Client: The target is the addiction module antitoxin RelB from the Parcubacteria group, possibly a single domain of it.

Target sequence: MAQPQTGVEIKYHPLVFRVDIPKLDKAVRERIKISIEKKLAIAPLLYGIPLRNELRPLRKVRIGDYRILFLLEDMEVFIIAIGNRKEIYKLTKKRIQVYTIW

Starting antibody Fv, numbered sequentially along each chain: VH: DVQLQQSGAELVRPGASVKLSCKASGYTDPHVIVHWVKQTPVHGLEWIGAIYLRYGGAAYSQKFKGKATKTADKSSSTAYMELRSLTSEDSAVYYCTINFRDSLLLDYWGQGTLVTVSS VL: DIVMTQSPKSMSMSVGERVTLSCKASENIYDGLSWYQQKPEQSPKLLIYGASSRDTGVPDRFTGSGSATDFTLTLSSVQAEDLADYYCGQDYDSRYTFGAGTKLELK

Co-folded model of the target and the binder:
């Protein structure tokens, strides 16, 4: 009997689907979906770039002008925000106040 | 069925402290955020702050920073809030309410705890 | 902090009248707005979430609308049991700030 595969679970902040995804055009949504499936679901530590300072312990993935900001804990990727690099960090700071560890 | 049980009413003197509790039960999701809300006739509902039961991270409204301190006992699924240096302005009903990390809904509320600060 | 401003502070209505309550956010909160009803001696009860979605068991006469900064709760025909305080609250960040409330009274 094959071992159960322990995989990376992908979870989303509710505002990702309510706010972030609807703002994206169709082509960008597909690129982001592929990046989640091919990078974050497979090797989030490898592809996720650590953030510094008040955004610790978050990580990011770059997709052109867009970013996926996420938290990795216990083989779970919790995607906090998806958006354009110009606004994503401010948006994420508003969302994570309870999640930051200080 | 999710339930939030709050500690009983408090009658306290000015300058004292009080510690309120909120025990959450009836759920399996470990990602529970507990919020505290003050209610007075003058101001209505005021968000005080929140604590993440799993990790203990807390956030506070600017107005209540320094007045309120939040702690949690994740083994008993209980959130605590201590109110310091009480004045008559702190007399209120205090509610706890929760959301789960993957839902933003505040659809479960405790019964409220009346705090009366009497000079 | 995101500030939620409700108006009016109170209103008196007759059964069957249409009522509109206003809630304004100090910044764009998209659809991150909930409405709560609190009857005397009771805890708040969620009515509307996501600006316009009714919670389970909420009558059709309650309609939420709006986005970005301006939101409205409409009761199409006020009933006697709708006597309550009504609060809006935002969930756009993890800080659930509330408006000061609107008291609905029946004549």

Consultant: Nothing here is measured in a lab, and every structure and outcome is a computed prediction.

Client: The first candidate is heavy G57E, in CDR-H2, where the glycine only grazes target V98 and T100. Is it fair to say it outperforms the starting design?

Consultant: No, predicted binding is on par, so the start remains the incumbent. The glutamate brushes target T100, I101 and W102, and the pose shifts. Heavy D29, H31 and R101 gain polar links to target K11, E76 and E73, respectively. Meanwhile heavy I33 leaves target V98, heavy L104 leaves target L15, and light E27 loses its salt bridge to target K94. The gains and losses probably cancel.

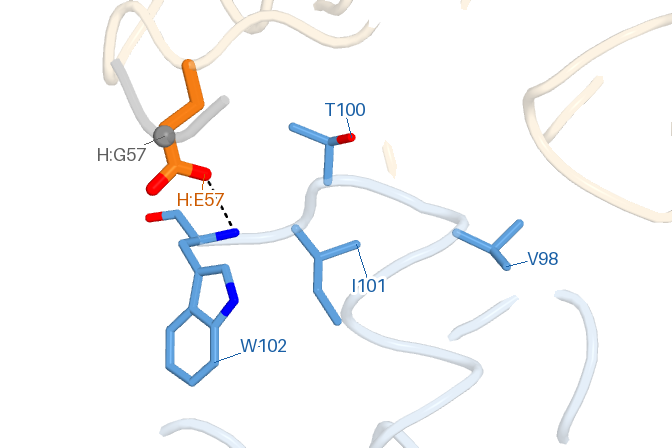
Heavy G57E beside target V98, T100, I101 and W102, with the old side chain gray, the new one orange and target residues blue. Here and below, any dashes link polar atoms that lie close in one sampled model; only those that persist from model to model count as bonds in the text.

Client: Heavy L104, in CDR-H3, rests against target H13, P14 and L15. Would you classify heavy L104I as affinity-enhancing, affinity-reducing or neutral?

Consultant: Affinity-reducing in the prediction, so it is dropped. No reliable pose emerges. Isoleucine is as hydrophobic as leucine but branches nearer the backbone, which may fit poorly at the start of this target helix.

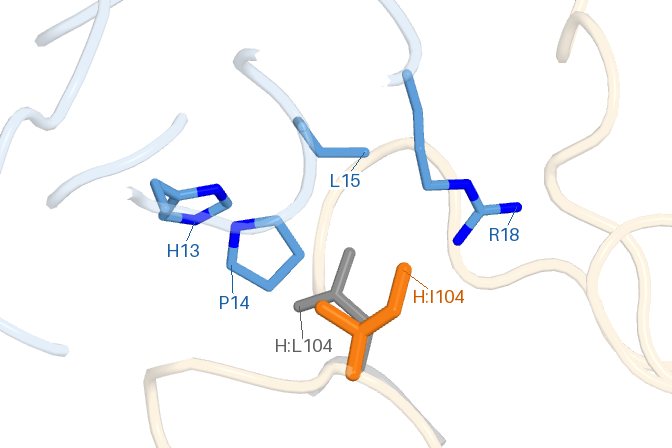
Heavy L104I with target H13, P14, L15 and R18.

Client: Heavy I33 in CDR-H1 lies against target V98, and light D93 in CDR-L3 against target K94. How does heavy I33P + light D93P bind compared with the incumbent?

Consultant: It is predicted to bind far more weakly, and the incumbent stays. The complex has no dependable arrangement. Proline restricts the backbone and removes its amide hydrogen, so either loop could be distorted, but the pair cannot tell us which.

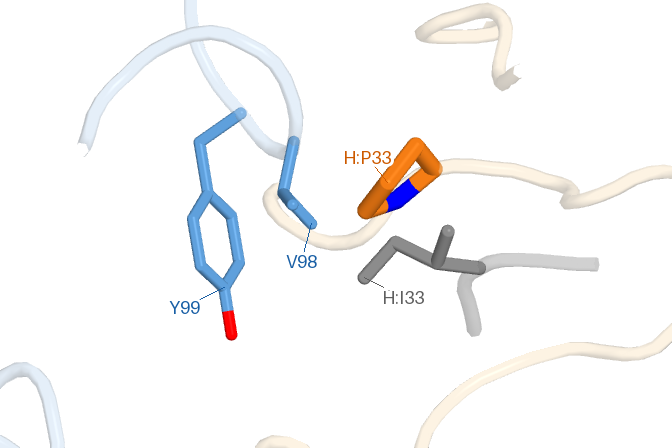
Heavy I33P with target V98 and Y99.

Client: Light S53 in CDR-L2 has no lasting target contact, while light R95 in CDR-L3 leans on target Q97 and hydrogen-bonds to it. Does light S53T + light R95T outperform the incumbent?

Consultant: No, it is computed to be about level, and neither replacement is kept. Light T53 stays clear of the target, and the short light T95 only skims Q97. The arginine's hydrogen bond therefore seems dispensable.

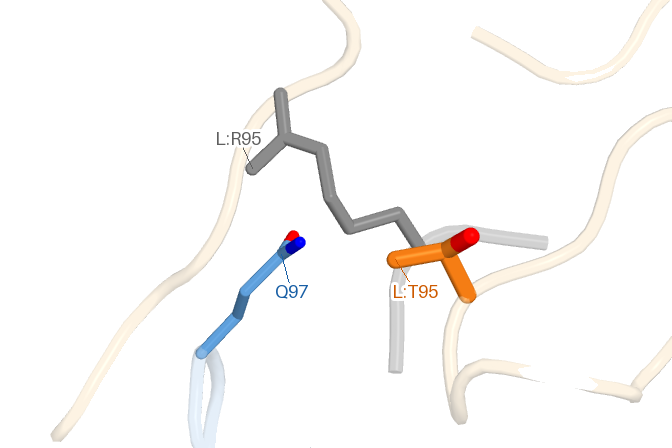
Light R95T with target Q97.

Client: Heavy Y55, in CDR-H2, sits against target E73 and forms a hydrogen bond with it. How would you classify heavy Y55R?

Consultant: As affinity-enhancing, by prediction, and it becomes the incumbent. The arginine makes a salt bridge with target E73 and lies against target W102. A positive charge likely suits this acidic patch, which includes D74, better than a neutral hydroxyl does, and the long side chain still offers a surface for packing.

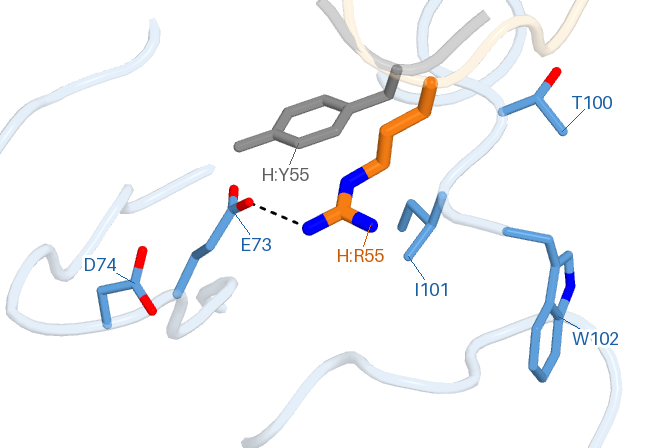
Heavy Y55R with target E73, D74, T100, I101 and W102.

Client: In this incumbent, heavy I33 contacts target V98 and Y99, and heavy L104 contacts target P14 and L15. Describe how heavy I33L + heavy L104Q binds by comparison.

Consultant: Its expected binding is much the same, so the incumbent holds. Heavy L33 keeps the isoleucine's partners, while heavy Q104 settles against target H13. Light D93 gains packing and a salt bridge with target K94, and light S94 makes a backbone hydrogen bond to that lysine. Glutamine, like leucine, has no branch next to the backbone, so shape may matter more than hydrophobicity at heavy 104, though the other replacement clouds that reading.

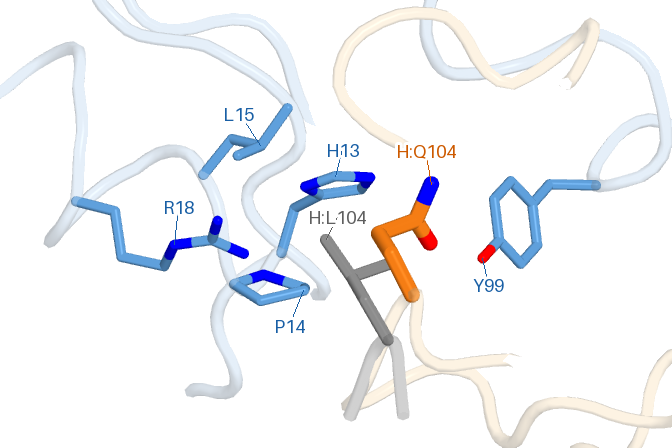
Heavy L104Q with target H13, P14, L15, R18 and Y99.

Client: Light Y30, in CDR-L1, lies across target V19 and K23. Would light Y30E outperform the incumbent?

Consultant: No, it is predicted to underperform by a wide margin and is discarded. It yields no trustworthy pose. A glutamate near a lysine looks attractive, but the ring probably supplies a broad surface for the valine and the lysine's hydrocarbon stem, which a carboxylate cannot replace.

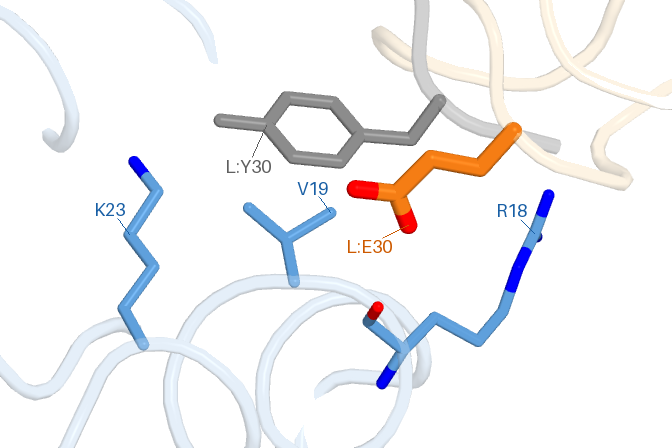
Light Y30E with target R18, V19 and K23.

Client: Heavy A59 in CDR-H2 just brushes target Q97 and V98, and heavy S103 in CDR-H3 just brushes target P14. Is heavy A59S + heavy S103I enhancing, reducing or neutral?

Consultant: Strongly affinity-reducing, as modelled, so neither is carried forward. No convincing pose is found, and such faint original contacts don't explain that. Isoleucine might crowd the loop, or serine might put a hydroxyl where it lacks a partner, but the two effects can't be separated.

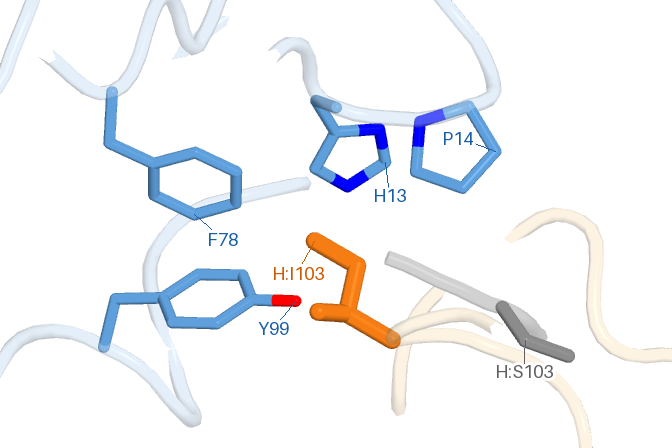
Heavy S103I with target H13, P14, F78 and Y99.

Client: Now take light S53T alone, at that CDR-L2 position with no stable target contact. How does it compare with the incumbent?

Consultant: It is predicted to bind about as well and is not adopted. The threonine also stays away from the target, so its extra methyl group presumably has nothing to engage.

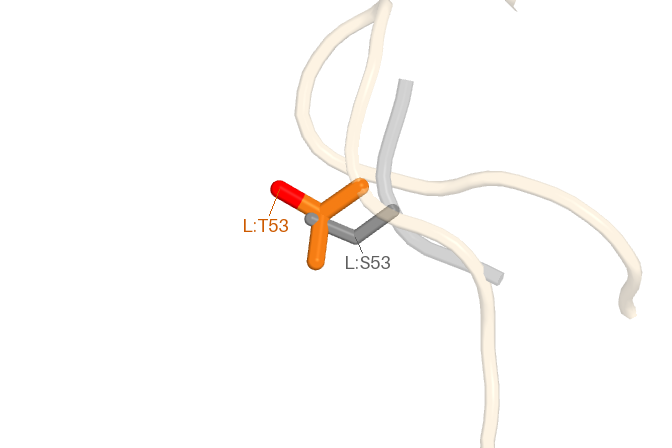
Light S53T, with no target residue near enough to be drawn.

Client: Heavy R101, in CDR-H3, forms a salt bridge with target E76 and rests on target F78 and Y99. Is it fair to say heavy R101W does better than the incumbent?

Consultant: No, it underperforms in the prediction and is set aside. Tryptophan keeps the aromatic partners and adds target L71 and E73. Heavy D29 also pairs with target K11, and heavy H31 hydrogen-bonds to target E76. The arginine's salt bridge is gone, however, and the wider contact apparently cannot make up for it.

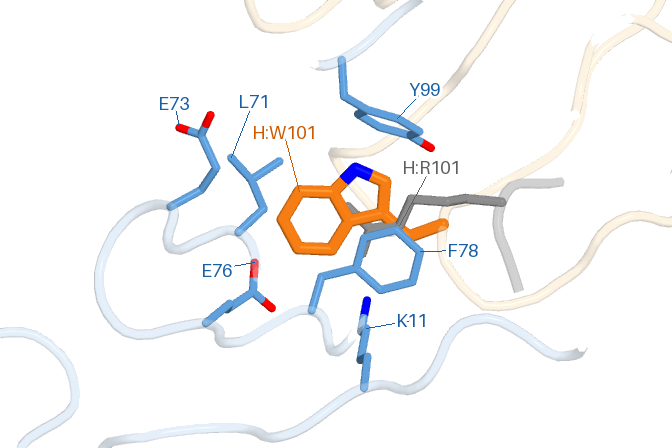
Heavy R101W with target K11, L71, E73, E76, F78 and Y99.

Client: Heavy L104 sits on target P14 and L15, and light D93 is only just in reach of target K94. How do you classify heavy L104W + light D93V?

Consultant: As sharply affinity-reducing in the computation, leaving the incumbent in place. The antibody finds no settled position. Tryptophan may be too bulky for the leucine's site, and valine gives up a negative charge near the lysine. Either or both could be responsible.

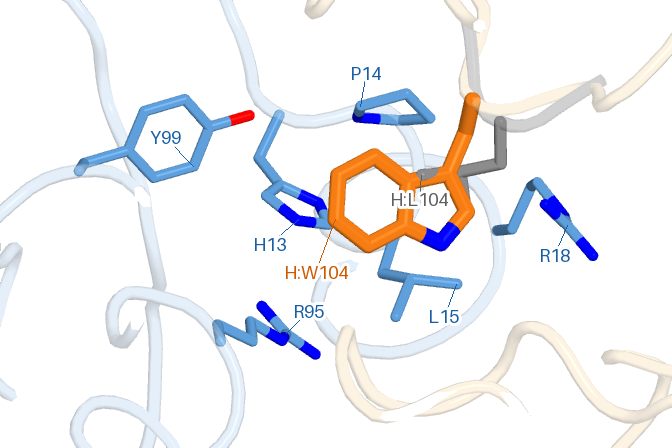
Heavy L104W with target H13, P14, L15, R18, R95 and Y99.

Client: Heavy R101L replaces the arginine that pairs with target E76 and lies against target F78 and Y99. Describe its binding relative to the incumbent.

Consultant: Its predicted binding is weaker, so the arginine stays. Leucine still meets target F78 and Y99. Heavy H31 hydrogen-bonds to target E76, and light D93 and R95 gain contact with target K94 and Q97, respectively. Both leucine and tryptophan keep the aromatic packing and lose the salt bridge, which suggests that the charge is what they lack.

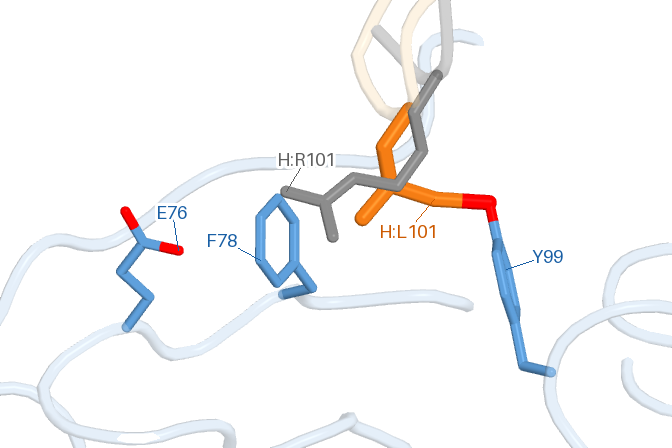
Heavy R101L with target E76, F78 and Y99.

Client: Light G50, in CDR-L2, makes no consistent contact with the target. Does light G50Q outperform the incumbent?

Consultant: Yes, it is predicted to, and it takes over as incumbent, with heavy Y55R retained. The glutamine reaches target R18 and lies against it, and light S94 gains hydrogen bonds to the backbone of target K94. A polar side chain probably fills space that glycine leaves empty beside the arginine, and may help seat the light chain.

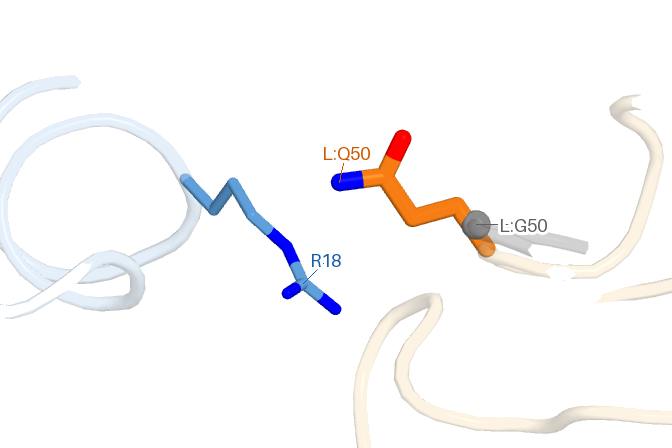
Light G50Q with target R18.

Client: Heavy Y52, in CDR-H2, rests against target V98 and Y99. Which class does heavy Y52E fall into?

Consultant: It is predicted to be strongly affinity-reducing, so the tyrosine stays. No credible pose results. The ring likely covers this largely nonpolar stretch of the target, whereas glutamate offers less surface and brings a charge that is costly to bury.

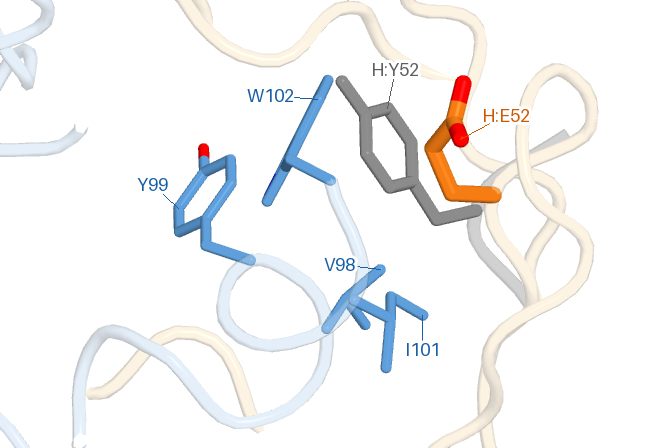
Heavy Y52E with target V98, Y99, I101 and W102.

Client: Heavy P30 in CDR-H1 has no regular target partner, and heavy D102 in CDR-H3 only grazes target P14. How does heavy P30T + heavy D102H bind compared with the incumbent?

Consultant: It is computed to bind more tightly, and both replacements enter the incumbent. Heavy T30 still has no partner, and heavy H102 still only grazes P14, so their own contacts don't explain the gain. Elsewhere, heavy A59 closes on target Q97, light D93 forms a salt bridge with target K94, and light S94 meets target R95. Altered loop shape or charge may let the antibody settle differently, but neither replacement can be credited alone.

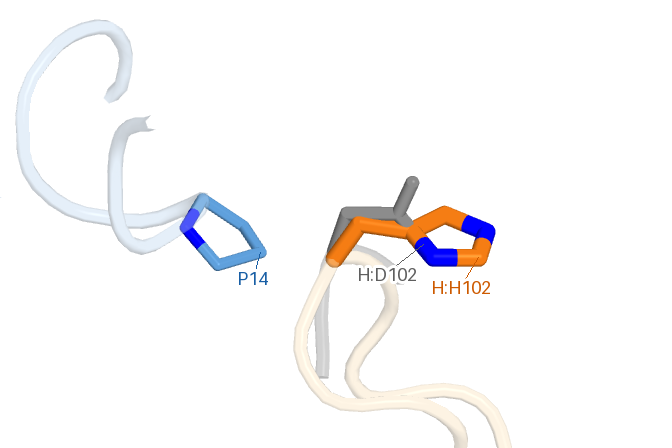
Heavy D102H with target P14.

Client: Light Y30 now hydrogen-bonds to target K23, besides lying across it and V19. Does light Y30E outperform this incumbent?

Consultant: No, it falls far short in the prediction and is rejected. The glutamate keeps contact with target V19 but loses K23. Heavy A59 also leaves target Q97, and both the light D93 salt bridge and the light S94 backbone-to-backbone hydrogen bond with target K94 disappear. The tyrosine seems to help position the whole antibody.

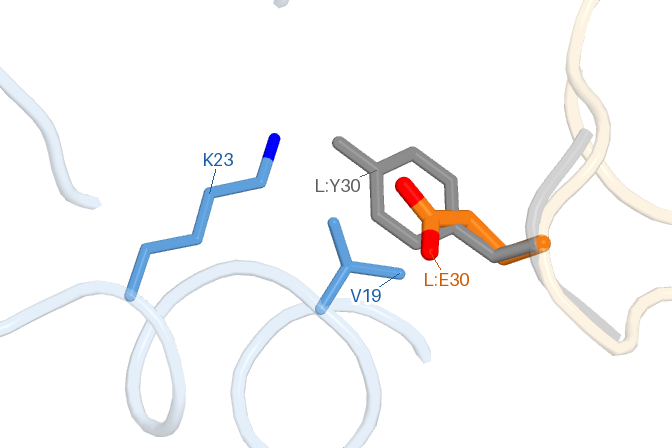
Light Y30E with target V19 and K23.

Client: Which design is best overall?

Consultant: The one carrying heavy P30T + heavy Y55R + heavy D102H + light G50Q. It is predicted to bind far better than the start, and its interface is modelled with confidence.

Final sequence: VH: DVQLQQSGAELVRPGASVKLSCKASGYTDTHVIVHWVKQTPVHGLEWIGAIYLRRGGAAYSQKFKGKATKTADKSSSTAYMELRSLTSEDSAVYYCTINFRHSLLLDYWGQGTLVTVSS VL: DIVMTQSPKSMSMSVGERVTLSCKASENIYDGLSWYQQKPEQSPKLLIYQASSRDTGVPDRFTGSGSATDFTLTLSSVQAEDLADYYCGQDYDSRYTFGAGTKLELK

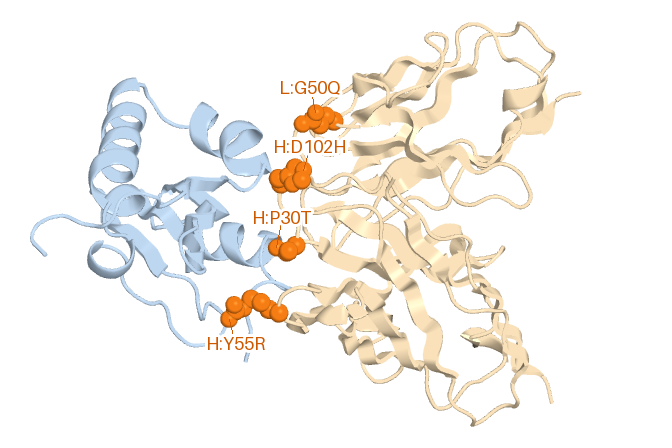
The whole final complex, with the target pale blue, the antibody pale orange and the side chains that differ from the start as orange spheres.

Client: So what does this target want from a binder?

Consultant: The predictions favor positive charge facing its acidic patch, with arginines at heavy 55 and 101 pairing with target E73 and E76. The untested heavy R54 joins them at target E73 and D74. They also favor tyrosine at heavy 52 against target V98 and Y99, and at light 30 against target V19 and K23. Isoleucine or leucine suits heavy 33. Leucine suits heavy 104 beside target H13, P14 and L15, with glutamine tolerated alongside heavy I33L.

Glutamine at light 50 is favored beside target R18, which also pairs with light D31, while light E27, D93 and S94 hold target K94. Heavy T30 and H102 are supported only as a pair.

The predictions argue against glutamate in place of either key tyrosine, hydrophobic residues at heavy 101 and isoleucine at heavy 104. Proline at heavy 33 or light 93, tryptophan at heavy 104, valine at light 93, serine at heavy 59 and isoleucine at heavy 103 also deserve caution, though each appears only in a paired replacement.